Substitutions in a minibinder against a Naegleria DUF4149 domain-containing protein

Target, the Naegleria DUF4149 domain-containing protein: MTIKPYVFTAGAVSALGFALHVSLGGKHIVTPLLKKHEEKQLNERVVNLLHACWHITSLSLAASTAVLLSYALGRDYLMGKSIKLTPELIEFVSELNLGAALVVLDFSLFGVVDQEKEANLETKQVVLHRLTRFPQWMAFGVIGLLPLIEKK

Starting binder: SDMKKAIKKIKKLIKALEKGIKAAEKEIKDGDDDDSDEEKERREDKLSILRSALMAARIMLVYLNIQNQ

Modelled complex:
Amino acid sequence: MTIKPYVFTAGAVSALGFALHVSLGGKHIVTPLLKKHEEKQLNERVVNLLHACWHITSLSLAASTAVLLSYALGRDYLMGKSIKLTPELIEFVSELNLGAALVVLDFSLFGVVDQEKEANLETKQVVLHRLTRFPQWMAFGVIGLLPLIEKK
Amino acid sequence: SDMKKAIKKIKKLIKALEKGIKAAEKEIKDGDDDDSDEEKERREDKLSILRSALMAARIMLVYLNIQNQ
């Protein structure tokens, strides 16, 4: 059996990312979201749609994990024989995670500003803060890039 | 905080992986030269998996430290 170490590393990052997304993300993002609804600051439509989007992301990480780890370990199929594990599928999963990285990076750079945090920062400190405030783009970037550098 | 707890758990995972890697390296060093190619390959595969898992854990530690700033 030939292990694909870069694909395995990407899959392991995805697995740890999934665990953190569900556990810490549920506590730090979803719980405050639900509290704002209870305080009548967000209606039920907004809360439910955002919560559903949170778990669509959970599903994406779970799928990336299963595909990347199974392929890295030399399996030919996932879900019995329903999904064939091919280099083309790995490339597709990589591209999806790179796309997710770009989406999160866009919000990290250009999303709503915490004016109190930035009030006394110099320009280079603002740029650094905005690059790093949502570091999830780095994790998605790693998941997407590592499989692409794997040698056949 | 919950973030600091996650960092501690990842650091514990890293230590466990480092110990596992040392043990896997010893298995290769102590392995019988007369063992089958399949058994020798299994030892190398185990070491490769552990090293890849260690790299992933270190990447996630960096991520968590950035998030905790």

All structures and effects on binding described here were computed, not measured.

The first candidate carried I21->V + D45->V, and its predicted association with the target was strongly favored over the starting design's. Position 21, in the binder's first helix, made no lasting target contact with either side chain. In the second helix, D45 had rested against target I3, whereas valine only grazed M1 and I3. Binder Y63 also gained contact with target A139. These small shifts did not explain so large a gain. Both substitutions were kept in the working design.

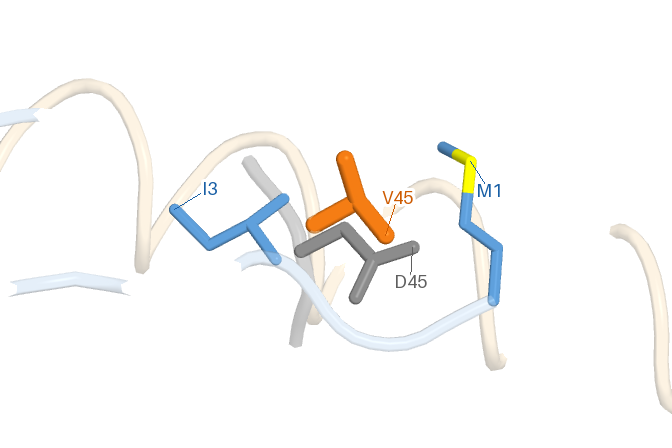
D45->V beside target M1 and I3, with the old side chain gray, the new one orange and target residues blue. Dashes in these pictures mark polar contacts in a single prediction; the discussion ignores those that don't recur across predictions.

Relative to the working design, V45->A + I49->V + Q67->N probably bound far worse, and no reliable placement emerged. Each substitution shortened a second-helix side chain. I49 had nestled among target I3, F8 and L73, while Q67 had touched P135 and hydrogen-bonded to Q136. Lost reach at either site could have mattered.

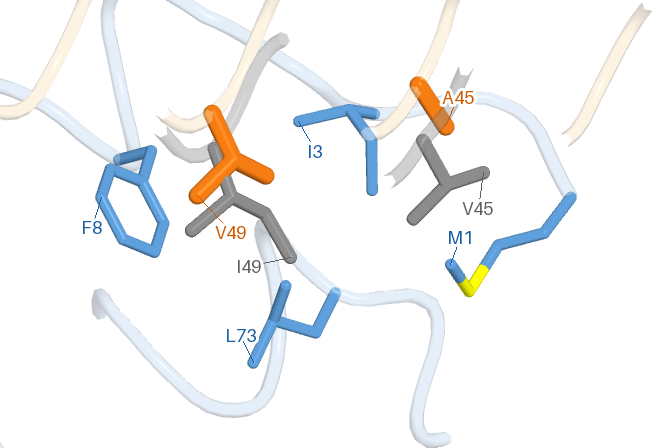
I49->V and V45->A with target M1, I3, F8 and L73.

With I49->V + S52->Y + Q67->F installed, the binder was predicted to be far inferior, and its position was uncertain. Besides trimming I49, this put a large ring where a small serine had lain against target F8, and removed the amide that bonded to target Q136. Crowding at 52 was plausible but not isolated.

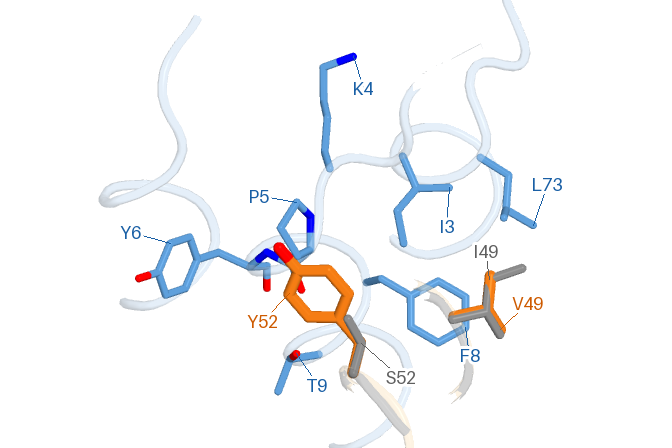
S52->Y and I49->V laid onto the earlier pose, near target I3, P5, F8, T9 and L73.

For the binder carrying I10->M + S48->T, the modelled association was favored over the working design's. In the first helix, I10 had only brushed target L16, and the longer, flexible methionine settled against it. Threonine preserved the contact of position 48 with target I3 while adding a methyl group, and binder V45 now leaned on I3 too. Fuller nonpolar contact may have explained the gain, though neither substitution could be credited alone. Both were carried forward.

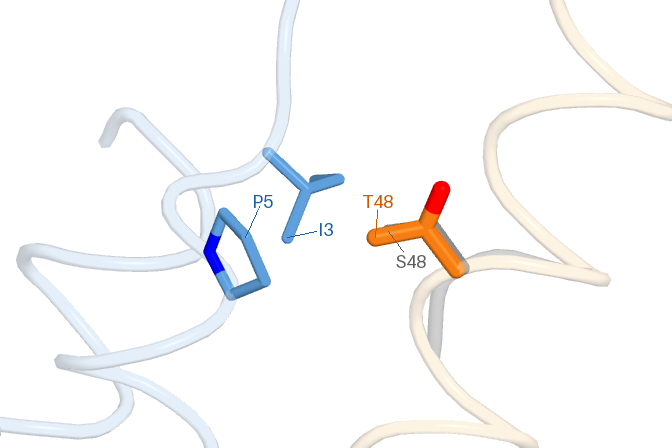
S48->T beside target I3 and P5.

Relative to the working design, S52->E + Q67->E was expected to bind far worse, with no dependable binding geometry. In the working design, S52 sat against target F8 and hydrogen-bonded to the backbone of P5, while its own backbone bonded to T9. Glutamate probably brought too much length and charge for that close approach. At 67, it also lacked the hydrogen-bond donor that glutamine could offer target Q136.

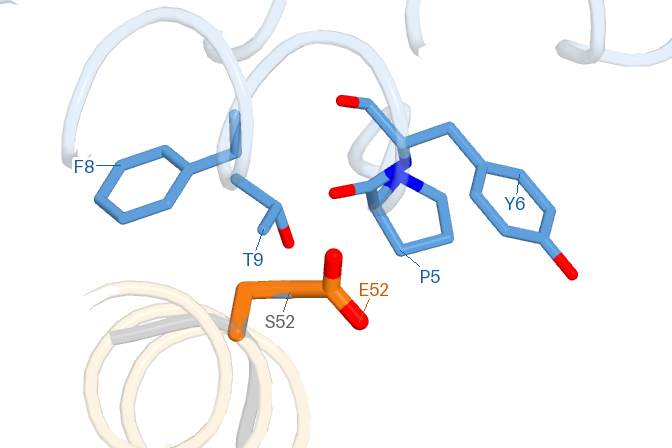
S52->E laid onto the earlier pose, near target P5, Y6, F8 and T9.

With T48->A + Y63->L installed, the binder was predicted to be about equivalent. Alanine still met target I3 and also touched M1. Y63 had spanned target L20, P135, Q136 and A139, hydrogen-bonding to Q136, whereas leucine lay against M138 and A139. The tyrosine's bond thus seemed dispensable in this pairing, perhaps offset by the new nonpolar contacts. The working design stayed unchanged.

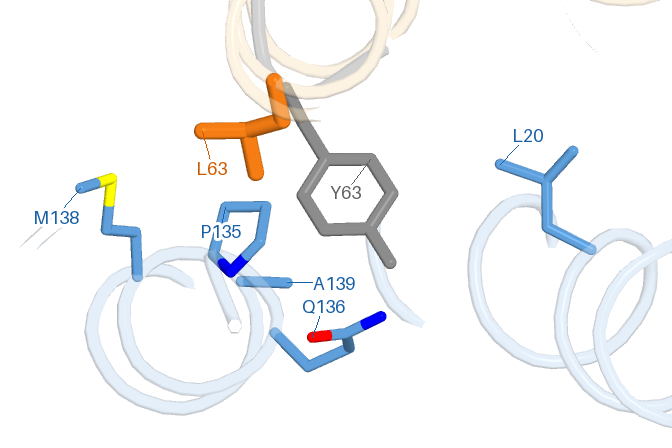
Y63->L with target L20, P135, Q136, M138 and A139.

For the binder carrying A56->G + L64->Y, the computed association was strongly disfavored. The methyl of A56 had fitted against target A12 and V13, and glycine only skimmed that surface. Tyrosine retained the contact of position 64 with target L20, while binder D2 and M3 picked up target L24 and L20, respectively. Losing the snug methyl, along with glycine's weak helix propensity, offered a likely explanation, although the bulkier tyrosine may have contributed.

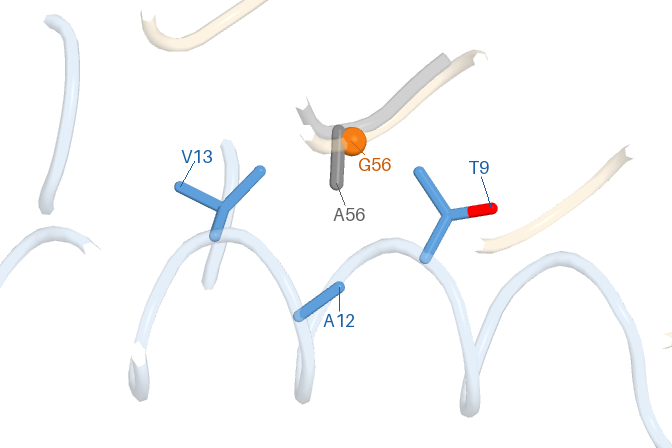
A56->G facing target T9, A12 and V13.

Relative to the working design, M10->Y + V45->F + L64->M probably bound much more weakly, and the complex could not be modelled with confidence. The original side chains had touched target L16, I3 and L20, respectively. The two aromatic rings may have been too bulky for their sites, but no single cause was separable.

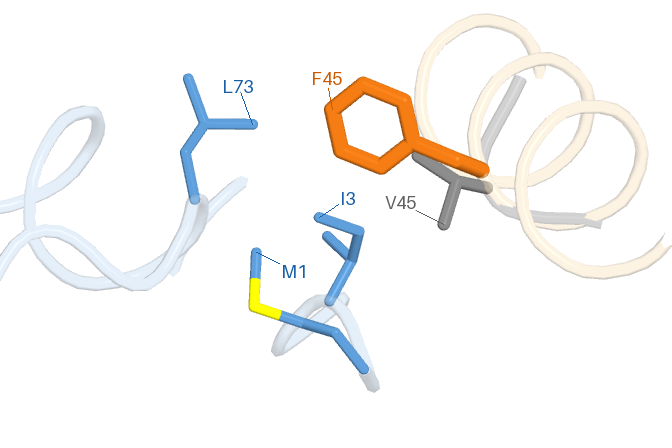
V45->F laid onto the earlier pose, near target M1, I3 and L73.

With S52->I + Y63->L installed, the binder was predicted to be greatly inferior and found no trustworthy position. Because Y63->L had been tolerated alongside T48->A, suspicion fell mainly on S52->I. Isoleucine removed the hydroxyl that bonded to the backbone of target P5 and added branched bulk beside F8.

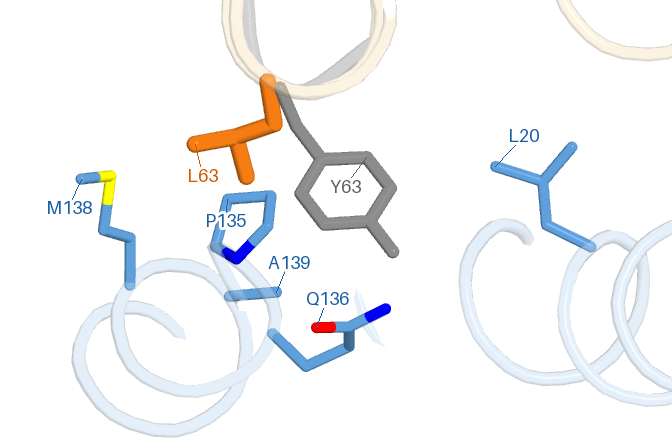
Y63->L laid onto the earlier pose, near target L20, P135, Q136, M138 and A139.

For the binder carrying K4->E + V45->D + N65->K, the predicted association was favored over the working design's. Positions 4 and 65, in the first and second helices, had no persistent target contact before or after. The restored D45 touched target I3 as valine had, and binder M3 lost contact with target L24. The contacts did not account for the gain, though altered surface charge might have helped. All three were adopted, so valine at 45 was evidently not essential.

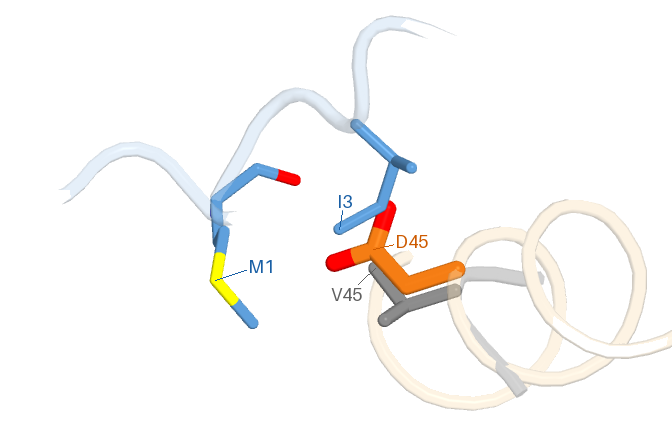
V45->D beside target M1 and I3.

Relative to the new working design, D2->G + A57->G was expected to bind far worse. Near the start of the first helix, D2 had formed a salt bridge with target K27, whereas glycine only brushed L24. Position 57 stayed marginally in touch with target L16. Binder M3 regained target L24, but binder E41 lost its hydrogen bond to the backbone of target M1. The missing polar links and more flexible helices were both plausible causes.

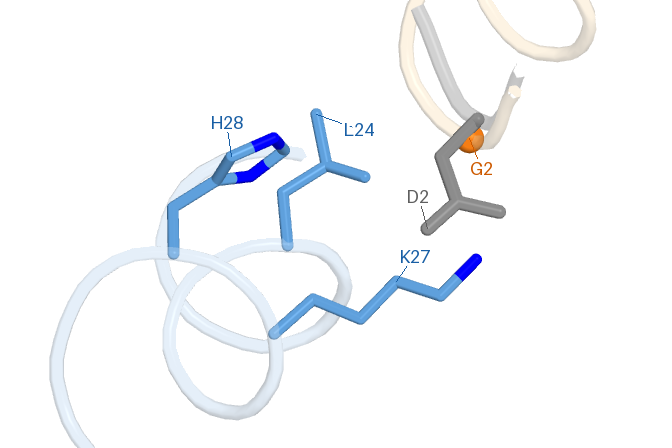
D2->G near target L24, K27 and H28.

With S52->E + Y63->I + Q67->S installed, the binder was predicted to be far inferior, with no credible docking arrangement. Glutamate again occupied the close approach to target P5, F8 and T9. Smaller residues also replaced Y63 and Q67, which had both covered target P135. The result fitted a need for serine at 52 without proving it.

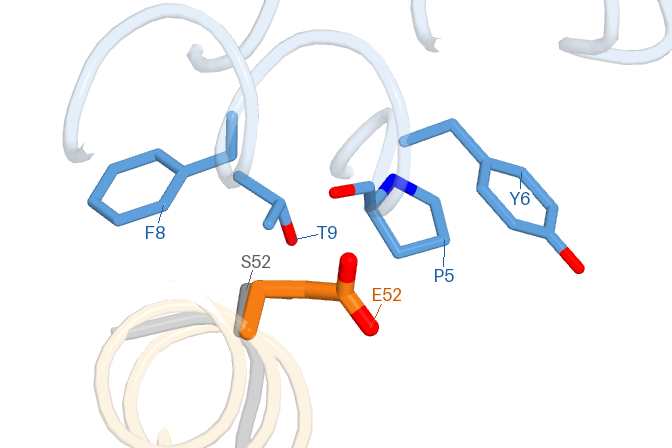
S52->E laid onto the earlier pose, beside target P5, Y6, F8 and T9.

For the binder carrying E41->M + A56->D + L64->I, the modelled association was heavily disfavored, and the binding mode was unresolved. Methionine could not reproduce the side-chain hydrogen bond from E41 to the backbone of target M1, and isoleucine changed the shape facing target L20. Aspartate at 56 seemed especially costly, since it would press a charge against nonpolar target A12 and V13.

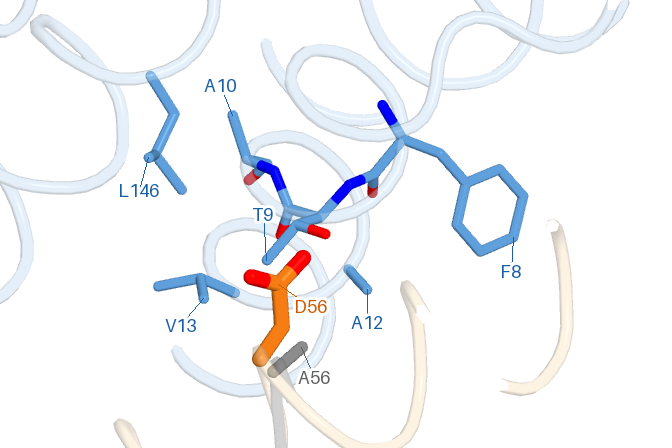
A56->D laid onto the earlier pose, near target F8, T9, A12 and V13.

Relative to the working design, L13->I + A56->Y probably bound far worse, and its placement was unreliable. Binder L13, in the first helix, had made only glancing contact with target L16, and isoleucine was a modest change. The likelier problem was a tyrosine ring in the space that alanine had filled against target A12 and V13.

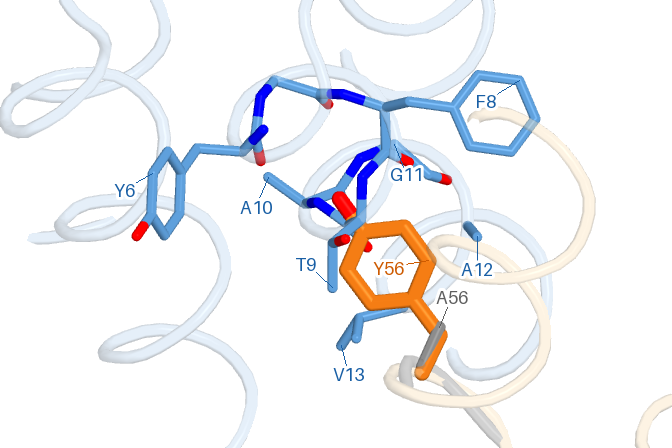
A56->Y laid onto the earlier pose, near target F8, T9, A12 and V13.

With I59->L + I66->V installed, the binder was predicted to be much inferior and lacked a well-defined position. In the second helix, I59 had bridged target V13 and V142, and I66 had covered T132, P135 and M138. Both replacements stayed nonpolar, which suggested that branching or reach mattered at one or both sites.

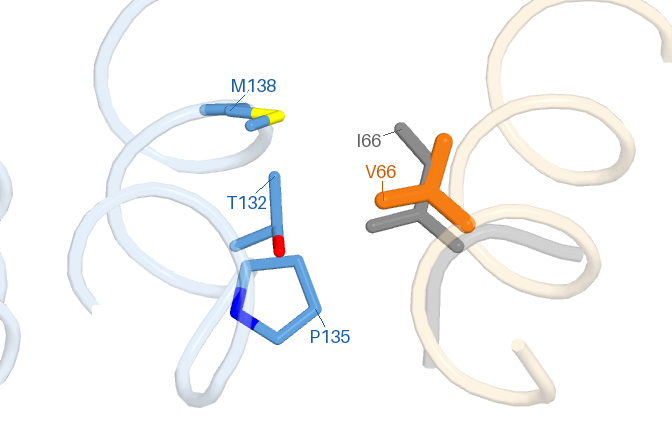
I66->V laid onto the earlier pose, near target T132, P135 and M138.

For the binder carrying I49->H + S52->V, the computed association was strongly disfavored, with no convincing bound structure. Histidine brought a polar ring to the hydrophobic cluster of target I3, F8 and L73. Valine, although fairly small, could not make serine's side-chain bond to the backbone of target P5. Either change could have been responsible.

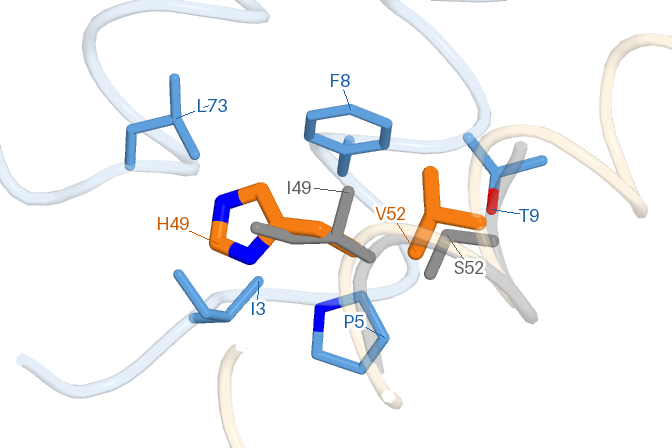
S52->V and I49->H laid onto the earlier pose, near target I3, P5, F8, T9 and L73.

Relative to the working design, I49->P + L64->M was expected to bind far worse. Methionine still met target L20, but proline kept only I3, giving up F8 and L73. Binder E41 no longer rested against target M1, nor D45 against I3, and S52 traded its backbone bond to T9 for simple contact. Binder M3 regained target L24. The cluster of losses around 49 suggested that proline had disturbed the second helix.

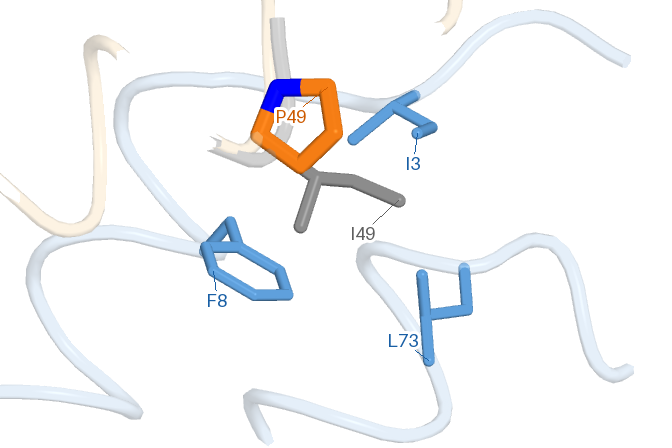
I49->P with target I3, F8 and L73.

With E41->K + D45->E installed, the binder was predicted to be roughly equivalent. Lysine still hydrogen-bonded to the backbone of target M1, though it no longer lay against that residue, and glutamate maintained the contact with I3. Binder S52 lost its backbone bond to target T9. The target's N-terminal loop appeared to accept either charge at 41, perhaps because a backbone offers both donors and acceptors. Neither substitution was kept.

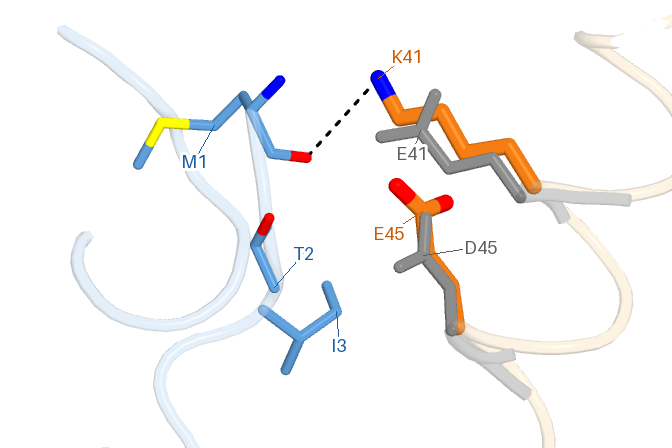
D45->E and E41->K beside target M1, T2 and I3.

The best design overall came from the tenth candidate and differed from the start by K4->E + I10->M + I21->V + S48->T + N65->K. Its interface was modelled with confidence, and its predicted binding was far better than the starting design's.

Final binder: SDMEKAIKKMKKLIKALEKGVKAAEKEIKDGDDDDSDEEKERREDKLTILRSALMAARIMLVYLKIQNQ

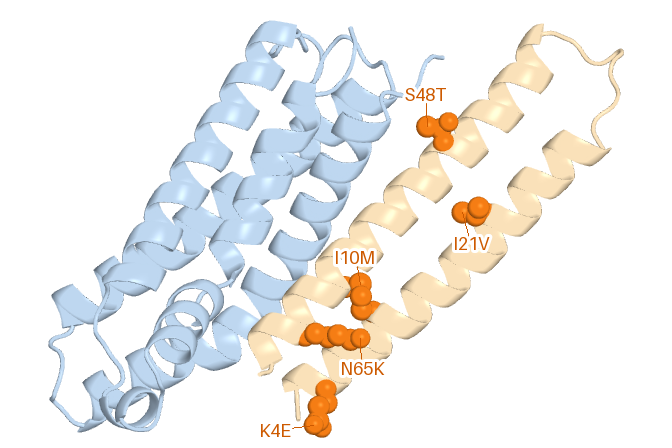
The whole final complex, with the target pale blue, the binder pale orange and side chains that differ from the start shown as orange spheres.

The predictions favored a binder whose second helix lay closely along a mostly nonpolar target surface, though every candidate combined substitutions, so individual preferences remained inferences. At the centre, this meant small side chains: binder S52 against target P5, F8 and T9, and A56 against A12 and V13. Around them it meant well-fitted hydrophobic residues: I49 at target I3, F8 and L73, I59 at V13 and V142, I66 at T132, P135 and M138, and L64 at L20. Binder M55 and M60, never varied, covered target T9, V13 and L16.

Toward the edges, the favored design had binder M10 against target L16, T48 against I3 and P5, Q67 against P135, an acidic D2 paired with K27, and a hydrogen-bonding residue at 41 for the backbone of M1. There was some latitude at binder positions 41, 45, 48 and 63. The predictions argued against bulk or charge at 52 and 56, glycine or proline within the helices, and even conservative reshaping of the isoleucines at the interface.